Shaping a nanobody against a rhodanese domain

A phenylalanine sits in a loop near the end of the target chain, with several side chains of the starting nanobody gathered around its ring. The target is a rhodanese domain-containing protein from Pseudomonadota. Every structure and effect described here comes from prediction, and real binding may differ.

Target sequence: MRKTLLVLLILSFVIVNTSRADDLAPESVKGARTISTETAKLFFNKGYLFIDVRGLEDYSVGHIPGAYHLSVRCDFDEQKLSAILNKAQPAVIYCNGSSCLGSSIAIKKAIEWGWTNIFYYREGITDWKQKSYPVFALEP

Starting nanobody: QVQLVESGGALVQPGGSLRLSCAASGFTSDGKFIRWYRQAPGKEREWVAGMYSKSSFKSYEDSVKGRFTISRDDARNTVYLQMNSLKPEDTAVYYCNVYTPRHYWGQGTQVTVSS

Co-folded model of the target and the binder:
Amino acid sequence: MRKTLLVLLILSFVIVNTSRADDLAPESVKGARTISTETAKLFFNKGYLFIDVRGLEDYSVGHIPGAYHLSVRCDFDEQKLSAILNKAQPAVIYCNGSSCLGSSIAIKKAIEWGWTNIFYYREGITDWKQKSYPVFALEP
Amino acid sequence: QVQLVESGGALVQPGGSLRLSCAASGFTSDGKFIRWYRQAPGKEREWVAGMYSKSSFKSYEDSVKGRFTISRDDARNTVYLQMNSLKPEDTAVYYCNVYTPRHYWGQGTQVTVSS
């Protein structure tokens, strides 16, 4: 009886921890500054480069106006980033929001490659839309 | 060489209208996001409106929605900003901008809305 109780407790603990740990983007990325939606809007007004790292389908349906598309799965490599952004130039990297790991993954790569002025927009386009800020879509 | 030349800025009374032009050259405009910014004295530059070169889809800052319209003439490689119901707070130097793959700015055109 004691051994069976211990196995059930271990199984419950593993299930709970695994499920919760995998669902949320990190709150910060070492070497980048996490910014709020309000700060992202200020940077948008200043003309900072925004990089949308979602898939092309999501980008086509709606993105922050003028955001450059570099899918983290398919397109986000050092050469392509160098073609659009100097290593000290400010840029905002985003995806859907706090349930999307794509922006933190892309930012980790950019920091490893030597970019020094990256802003982590964790709340992403979901919160941008919630604030009624401008959104662009590509024609089908 | 990428060049952007704004024109059409003037002194106008509140409630009046102006049309700004941005003549673009030296780049392939295909798929580019072309936008208008403005900067009032003592303030930071702010985005006003933008559109992609071959799209009817347009986007605006909230303070100008319903009053300003961005458009383009592909044959002339020119982007326009039609400004209606002008207010004193619209007083600024207006710049056009394109990213390809660096930011390029025009020299600006002054709009003054004053009695």

Residues are numbered straight along each chain, with no antibody scheme. That phenylalanine is the target's F136, and the nanobody's CDR1 and CDR2 meet it and the loop around P65. CDR3 lies against the target's L49 and I84, while the framework reaches the helix carrying K41 and F44. Each mutant is made from the template, meaning the best design so far, and compared with it.

1. Y52L changes a CDR2 tyrosine that hydrogen bonds to the target's Y59 and H63 and leans against H63 and F136. Computed binding goes down, so the starting design remains the template. The mutant has no reliable placement on the target. Leucine lacks both the ring and the hydroxyl, and either could matter here.

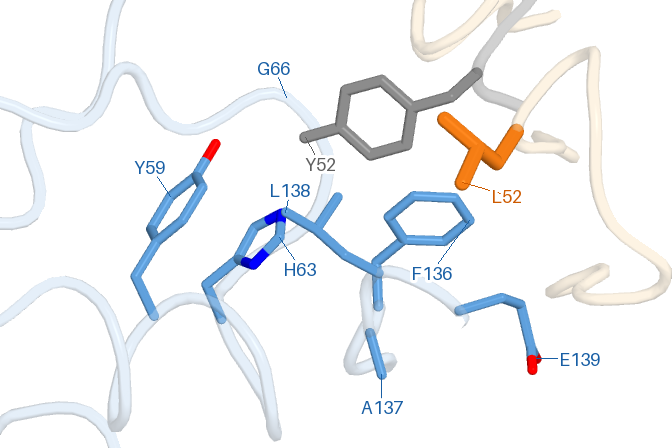
Y52L near the target's Y59, H63 and F136, with the old side chain in gray, the new one in orange and target residues in blue. Here and below, any dashes link polar atoms that lie close in one sampled model; the text follows the consensus of the predictions, so the two can differ.

2. F33L alters the CDR1 ring that rests on the target's P65, G66 and F136. The swap is predicted to be harmful and is dropped. No convincing complex emerges. Proline and glycine offer a shallow surface that a flat ring can cover, and a branched leucine probably covers it less well.

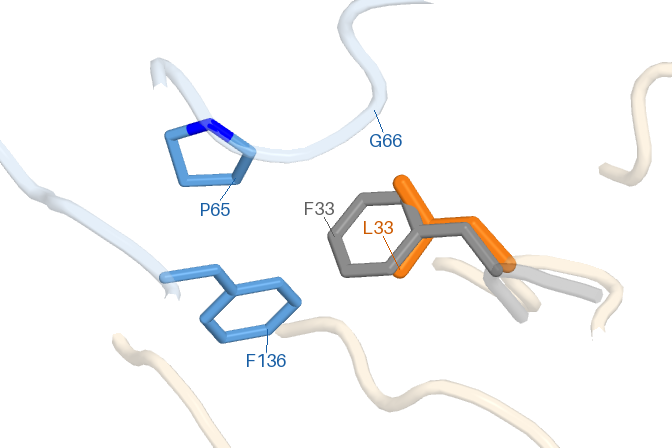
F33L beside the target's P65, G66 and F136.

3. F57S+R102E replaces a CDR2 phenylalanine touching the target's F136 and a CDR3 arginine with no steady contact. Computed binding goes up, and this becomes the template. S57 still meets F136, reaches E139 and hydrogen bonds to the backbone of A137, while E102 only grazes N86. Elsewhere, the nanobody's W47 gains a backbone hydrogen bond to N45, Y52 meets L138 and Y99 meets Y68. A small hydroxyl may suit the exposed backbone near A137, but neither swap can be credited alone.

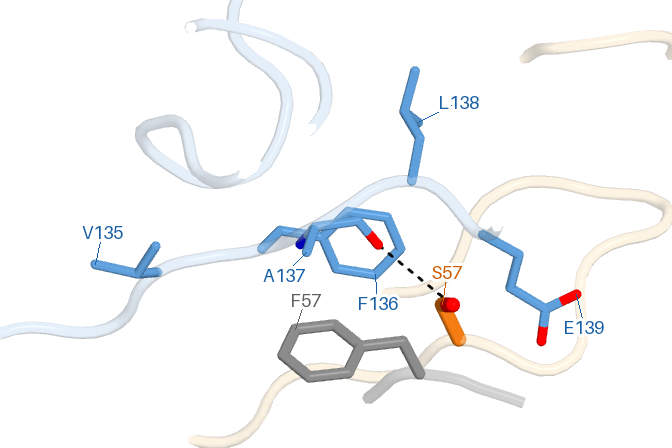
F57S along the target's V135 to E139.

4. F33T+S56L removes the ring over the target's P65, G66 and F136, along with a CDR2 serine that hydrogen bonds to E139. Computed binding falls sharply, and the template stays. The mutant finds no dependable pose. Lost ring coverage would fit mutant 2, though leucine also cannot make the serine's hydrogen bond, and both may contribute.

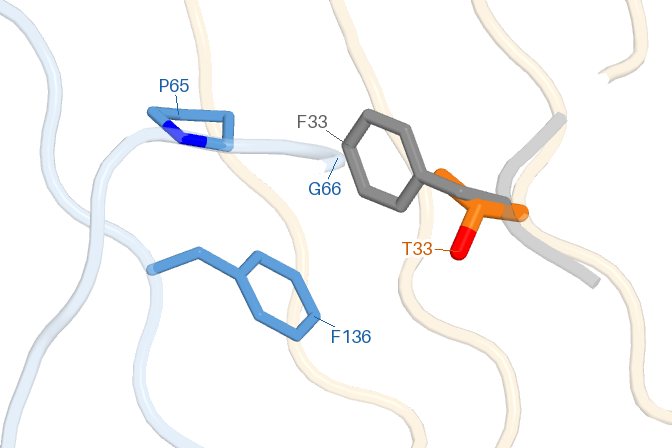
F33T, laid onto the template's pose, with the target's P65, G66 and F136.

5. F33W enlarges the ring that lies on the target's P65, G66 and F136. This is predicted to be helpful and is carried forward. Tryptophan touches the same residues, presumably covering them more fully. The gain comes even though the nanobody's Y52 loses its hydrogen bonds to Y59 and H63, and S59 loses one to the backbone of V135.

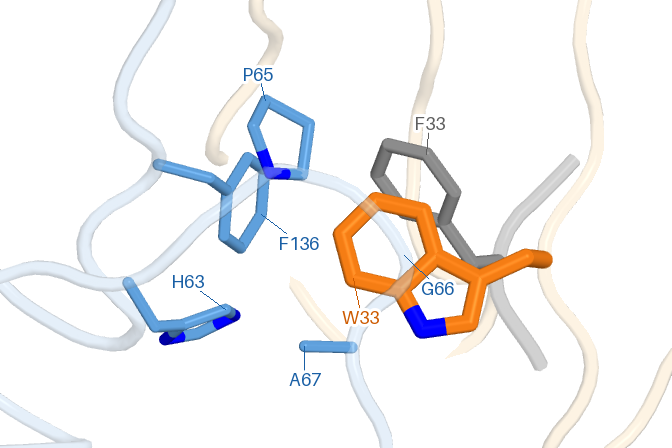
F33W with the target's H63, P65, G66 and F136.

6. W33F+P101K puts phenylalanine back over the target's P65, G66 and F136, and replaces a CDR3 proline that touches I84 and makes a backbone hydrogen bond to Q89. The pair is predicted to be harmless but no improvement, so the template is kept. F33 holds the same contacts, and Y52 regains its bonds to Y59 and H63. K101 keeps the proline's partners, adds A83 and hydrogen bonds to the backbone of S82. Its longer reach may offset the smaller ring, though lysine is not tested alone.

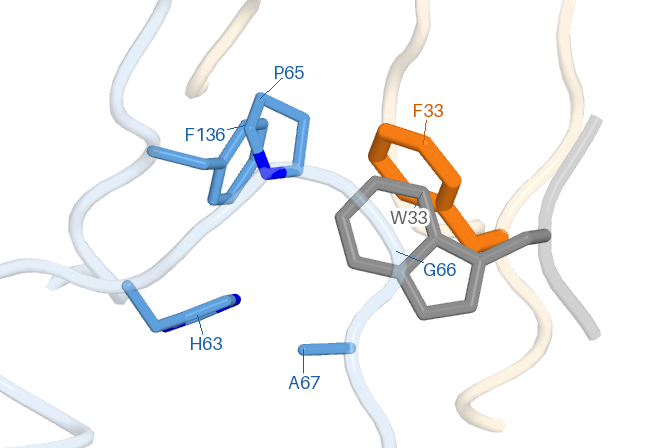
W33F with the target's H63, P65, G66 and F136.

7. S55N lengthens a CDR2 serine that hydrogen bonds to the backbone of the target's L138. Computed binding goes down, and the serine stays. Asparagine loses that bond and only brushes F136, L138 and E139. Its polar amide seems to gain little in return from the greasy side chains of F136 and L138.

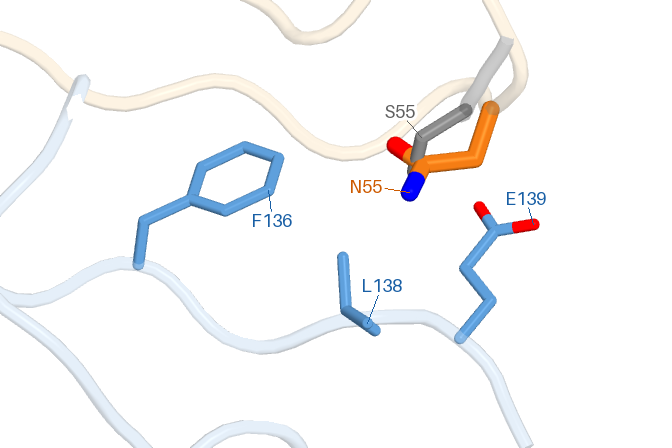
S55N near the target's F136, L138 and E139.

8. S57D puts a charge where the nanobody's serine touches the target's F136 and hydrogen bonds to the backbone of A137. The prediction is that this is very harmful, and it is discarded. No trustworthy pose remains. Size is an unlikely cause, since phenylalanine once fitted here. More plausibly, aspartate cannot donate a hydrogen bond and brings negative charge close to the target's E139.

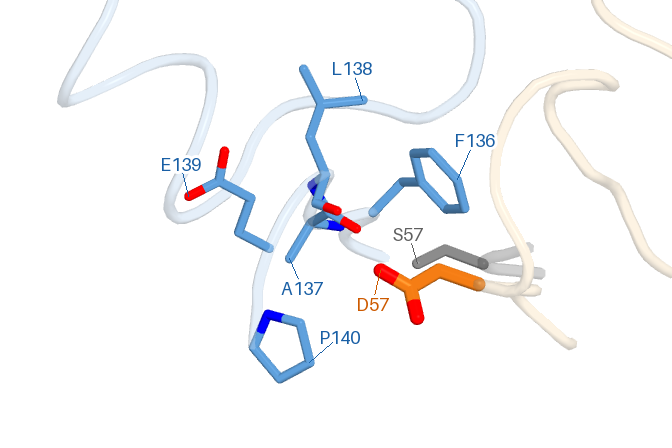
S57D beside the target's F136, A137, L138 and E139.

9. S59W swaps a small CDR2 serine, in contact with the target's P65 and F136, for the largest side chain. Computed binding drops steeply, leaving the template as it is. The nanobody no longer docks convincingly, perhaps because the space beside those target residues cannot hold an indole.

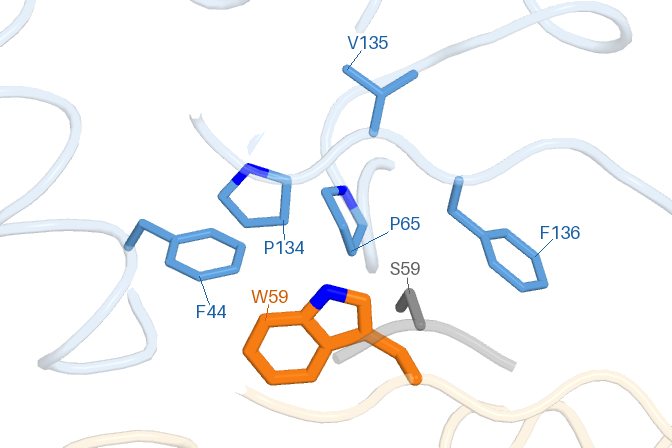
S59W among the target's F44, P65, P134 and F136.

10. S59F places a single ring at the same serine, next to the target's P65 and F136. It too is predicted to be very harmful and is set aside. Again the pose is uncertain. A ring ought to suit such neighbors chemically, which suggests a shortage of room.

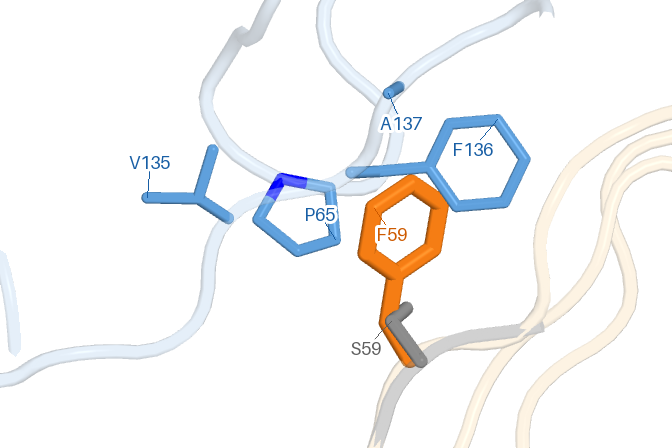
S59F, laid onto the template's pose, with the target's P65, V135 and F136.

11. S59R offers the target's P65 and F136 a long, flexible, charged side chain in place of the serine. Computed binding goes far down, and S59 is retained. There is no reliable complex to inspect. Bulk is what arginine shares with tryptophan and phenylalanine, so crowding is the simplest explanation for all of them.

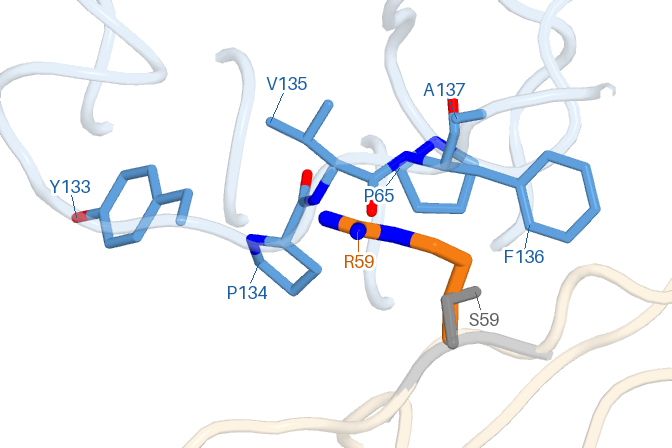
S59R, laid onto the template's pose, with the target's P65, P134 and F136.

12. R35Y+Y99F changes a CDR1 arginine that skims the target's G47 and G66, and a CDR3 tyrosine that rests on L49 and hydrogen bonds to Q89 and the backbone of I84. Together they are predicted to be very harmful, and neither is kept. The mutant cannot be placed with confidence. Losing the hydroxyl at 99 could break those bonds, or a stiff ring at 35 could crowd the interface; this mutant cannot tell us which.

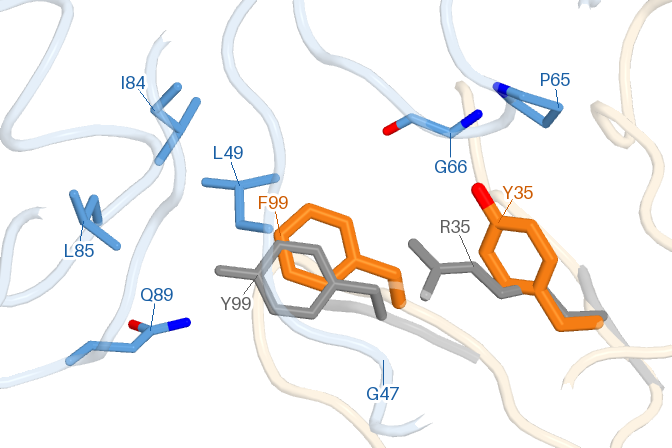
R35Y+Y99F, laid onto the template's pose, with the target's G47, L49, G66, I84 and Q89.

13. P101L replaces the CDR3 proline that touches the target's I84 and bonds through its backbone to Q89. Computed binding goes up by a wide margin, making this the new template. Leucine spreads across A83, I84 and L85, and the backbone hydrogen bond now goes to N86. A longer nonpolar side chain probably suits this hydrophobic helix end, and removing proline also frees a backbone NH. Lysine's reach to A83 in mutant 6 fits that reading.

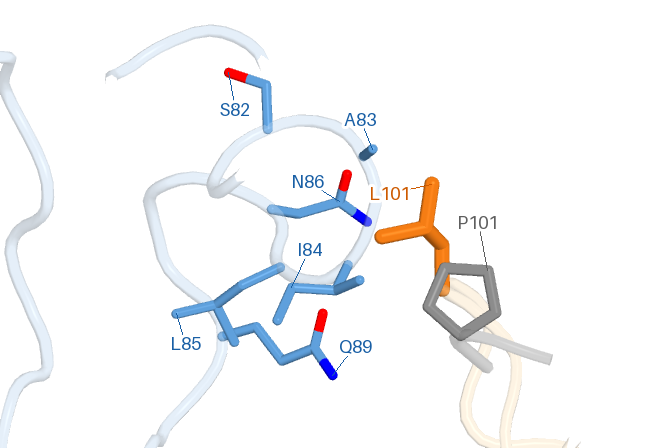
P101L with the target's A83, I84, L85, N86 and Q89.

14. W33I exchanges the CDR1 tryptophan, which in this template spans the target's H63, P65, G66, Y68 and F136, for a branched aliphatic side chain. A large fall in computed binding follows, so tryptophan stays. Isoleucine holds only Y68. The nanobody's Y52 gains hydrogen bonds to H63 and the backbone of G66, but W47 and S57 lose their bonds to N45 and A137, and Y99 leaves Y68. As with leucine, being hydrophobic seems insufficient without a broad aromatic face.

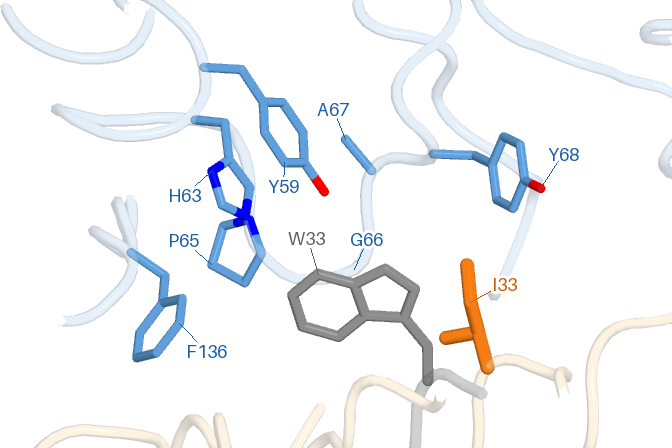
W33I with the target's H63, P65, G66, Y68 and F136.

15. S55V changes a CDR2 serine that now makes only glancing contact with the target's F136 and E139. The swap is predicted to be helpful and joins the template. Valine settles against F136 and L138. A compact nonpolar group likely matches these side chains better than serine or asparagine does, although asparagine was tried on an earlier template.

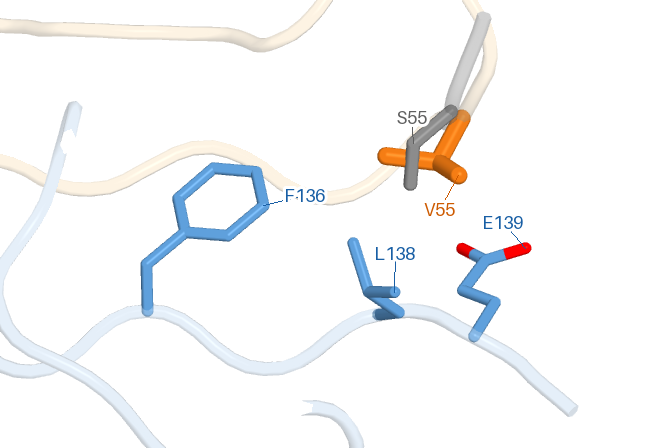
S55V near the target's F136, L138 and E139.

16. H103A trims a CDR3 histidine that lies against the target's Q89 and hydrogen bonds to it. Down goes computed binding, and the histidine is kept. Alanine just brushes G47, and the nanobody's Y99 loses its contact with Y68 and its bonds to I84 and Q89. New contacts from Y37, S59 and L101 do not compensate. The histidine may help hold CDR3 in position as well as engaging Q89.

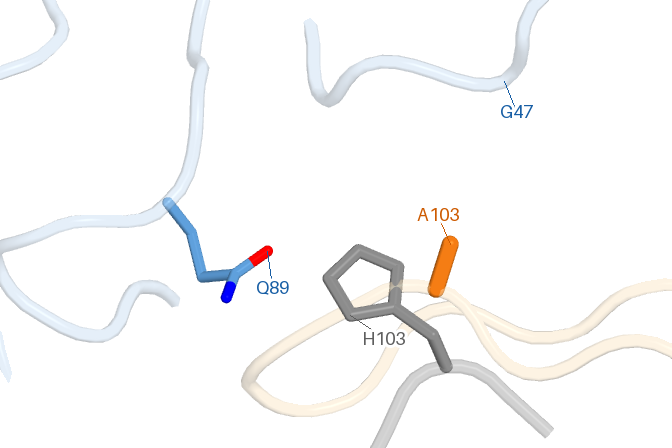
H103A with the target's G47 and Q89.

17. Y52L repeats the first swap, on a template where the tyrosine's only steady contact is with the target's F136. This time it is predicted to be harmless, with no gain either, so the template stands. Leucine lightly touches F136 and L138. The tyrosine's hydrogen bonds to Y59 and H63 are already gone, and improved contacts elsewhere probably make it easier to spare.

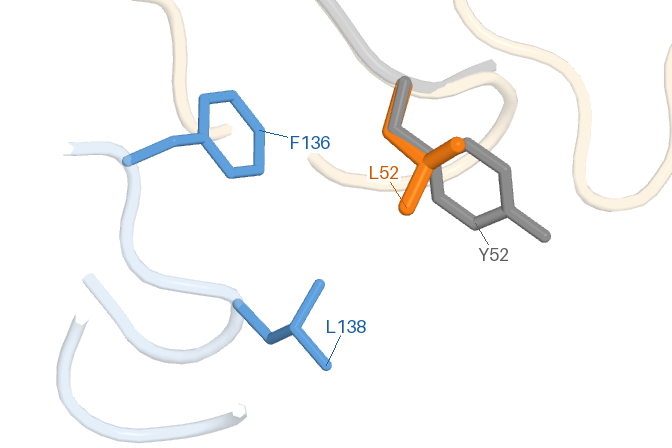
Y52L beside the target's F136 and L138.

The best design is mutant 15, which carries F33W+S55V+F57S+P101L+R102E. Its computed binding is far better than that of the start, and its interface is predicted with confidence.

Final nanobody: QVQLVESGGALVQPGGSLRLSCAASGFTSDGKWIRWYRQAPGKEREWVAGMYSKVSSKSYEDSVKGRFTISRDDARNTVYLQMNSLKPEDTAVYYCNVYTLEHYWGQGTQVTVSS

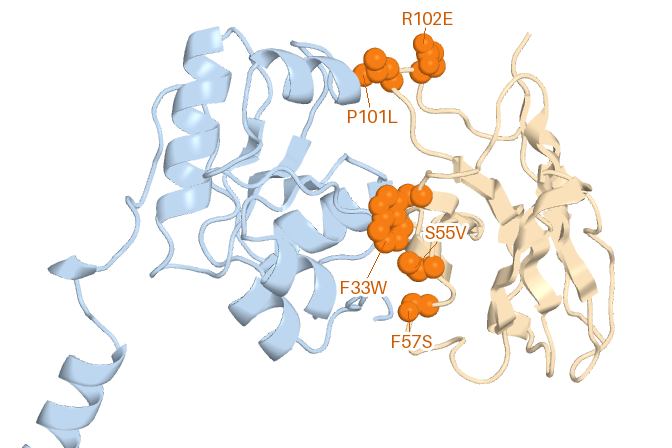
The whole final complex, with the target in pale blue, the nanobody in pale orange and side chains that differ from the start as orange spheres.

The predictions favor a binder that surrounds the target's F136 with side chains of the right size. Binder position 33 wants a broad aromatic ring, best of all tryptophan, stretching from F136 across H63, G66 and Y68. Position 55 favors a compact nonpolar residue against F136 and L138. Serine works at 57, where it bonds to the backbone of A137, and position 59 does best left small. Tyrosine at 52 matters in the starting design but can later give way to leucine.

In CDR3, the predictions favor leucine at 101 against the target's A83, I84 and L85, and histidine at 103 against Q89. Y99 links L49, Y68, I84 and Q89 and is worth keeping, though it was never changed alone. The framework's Y37 and W47 cover the region around F44 to G47, and E61 forms a salt bridge with K41, but none of these was varied.

The swaps to avoid, on these predictions, are non-aromatic residues at 33, asparagine at 55, aspartate at 57, anything bulky at 59, alanine at 103 and the combination R35Y+Y99F.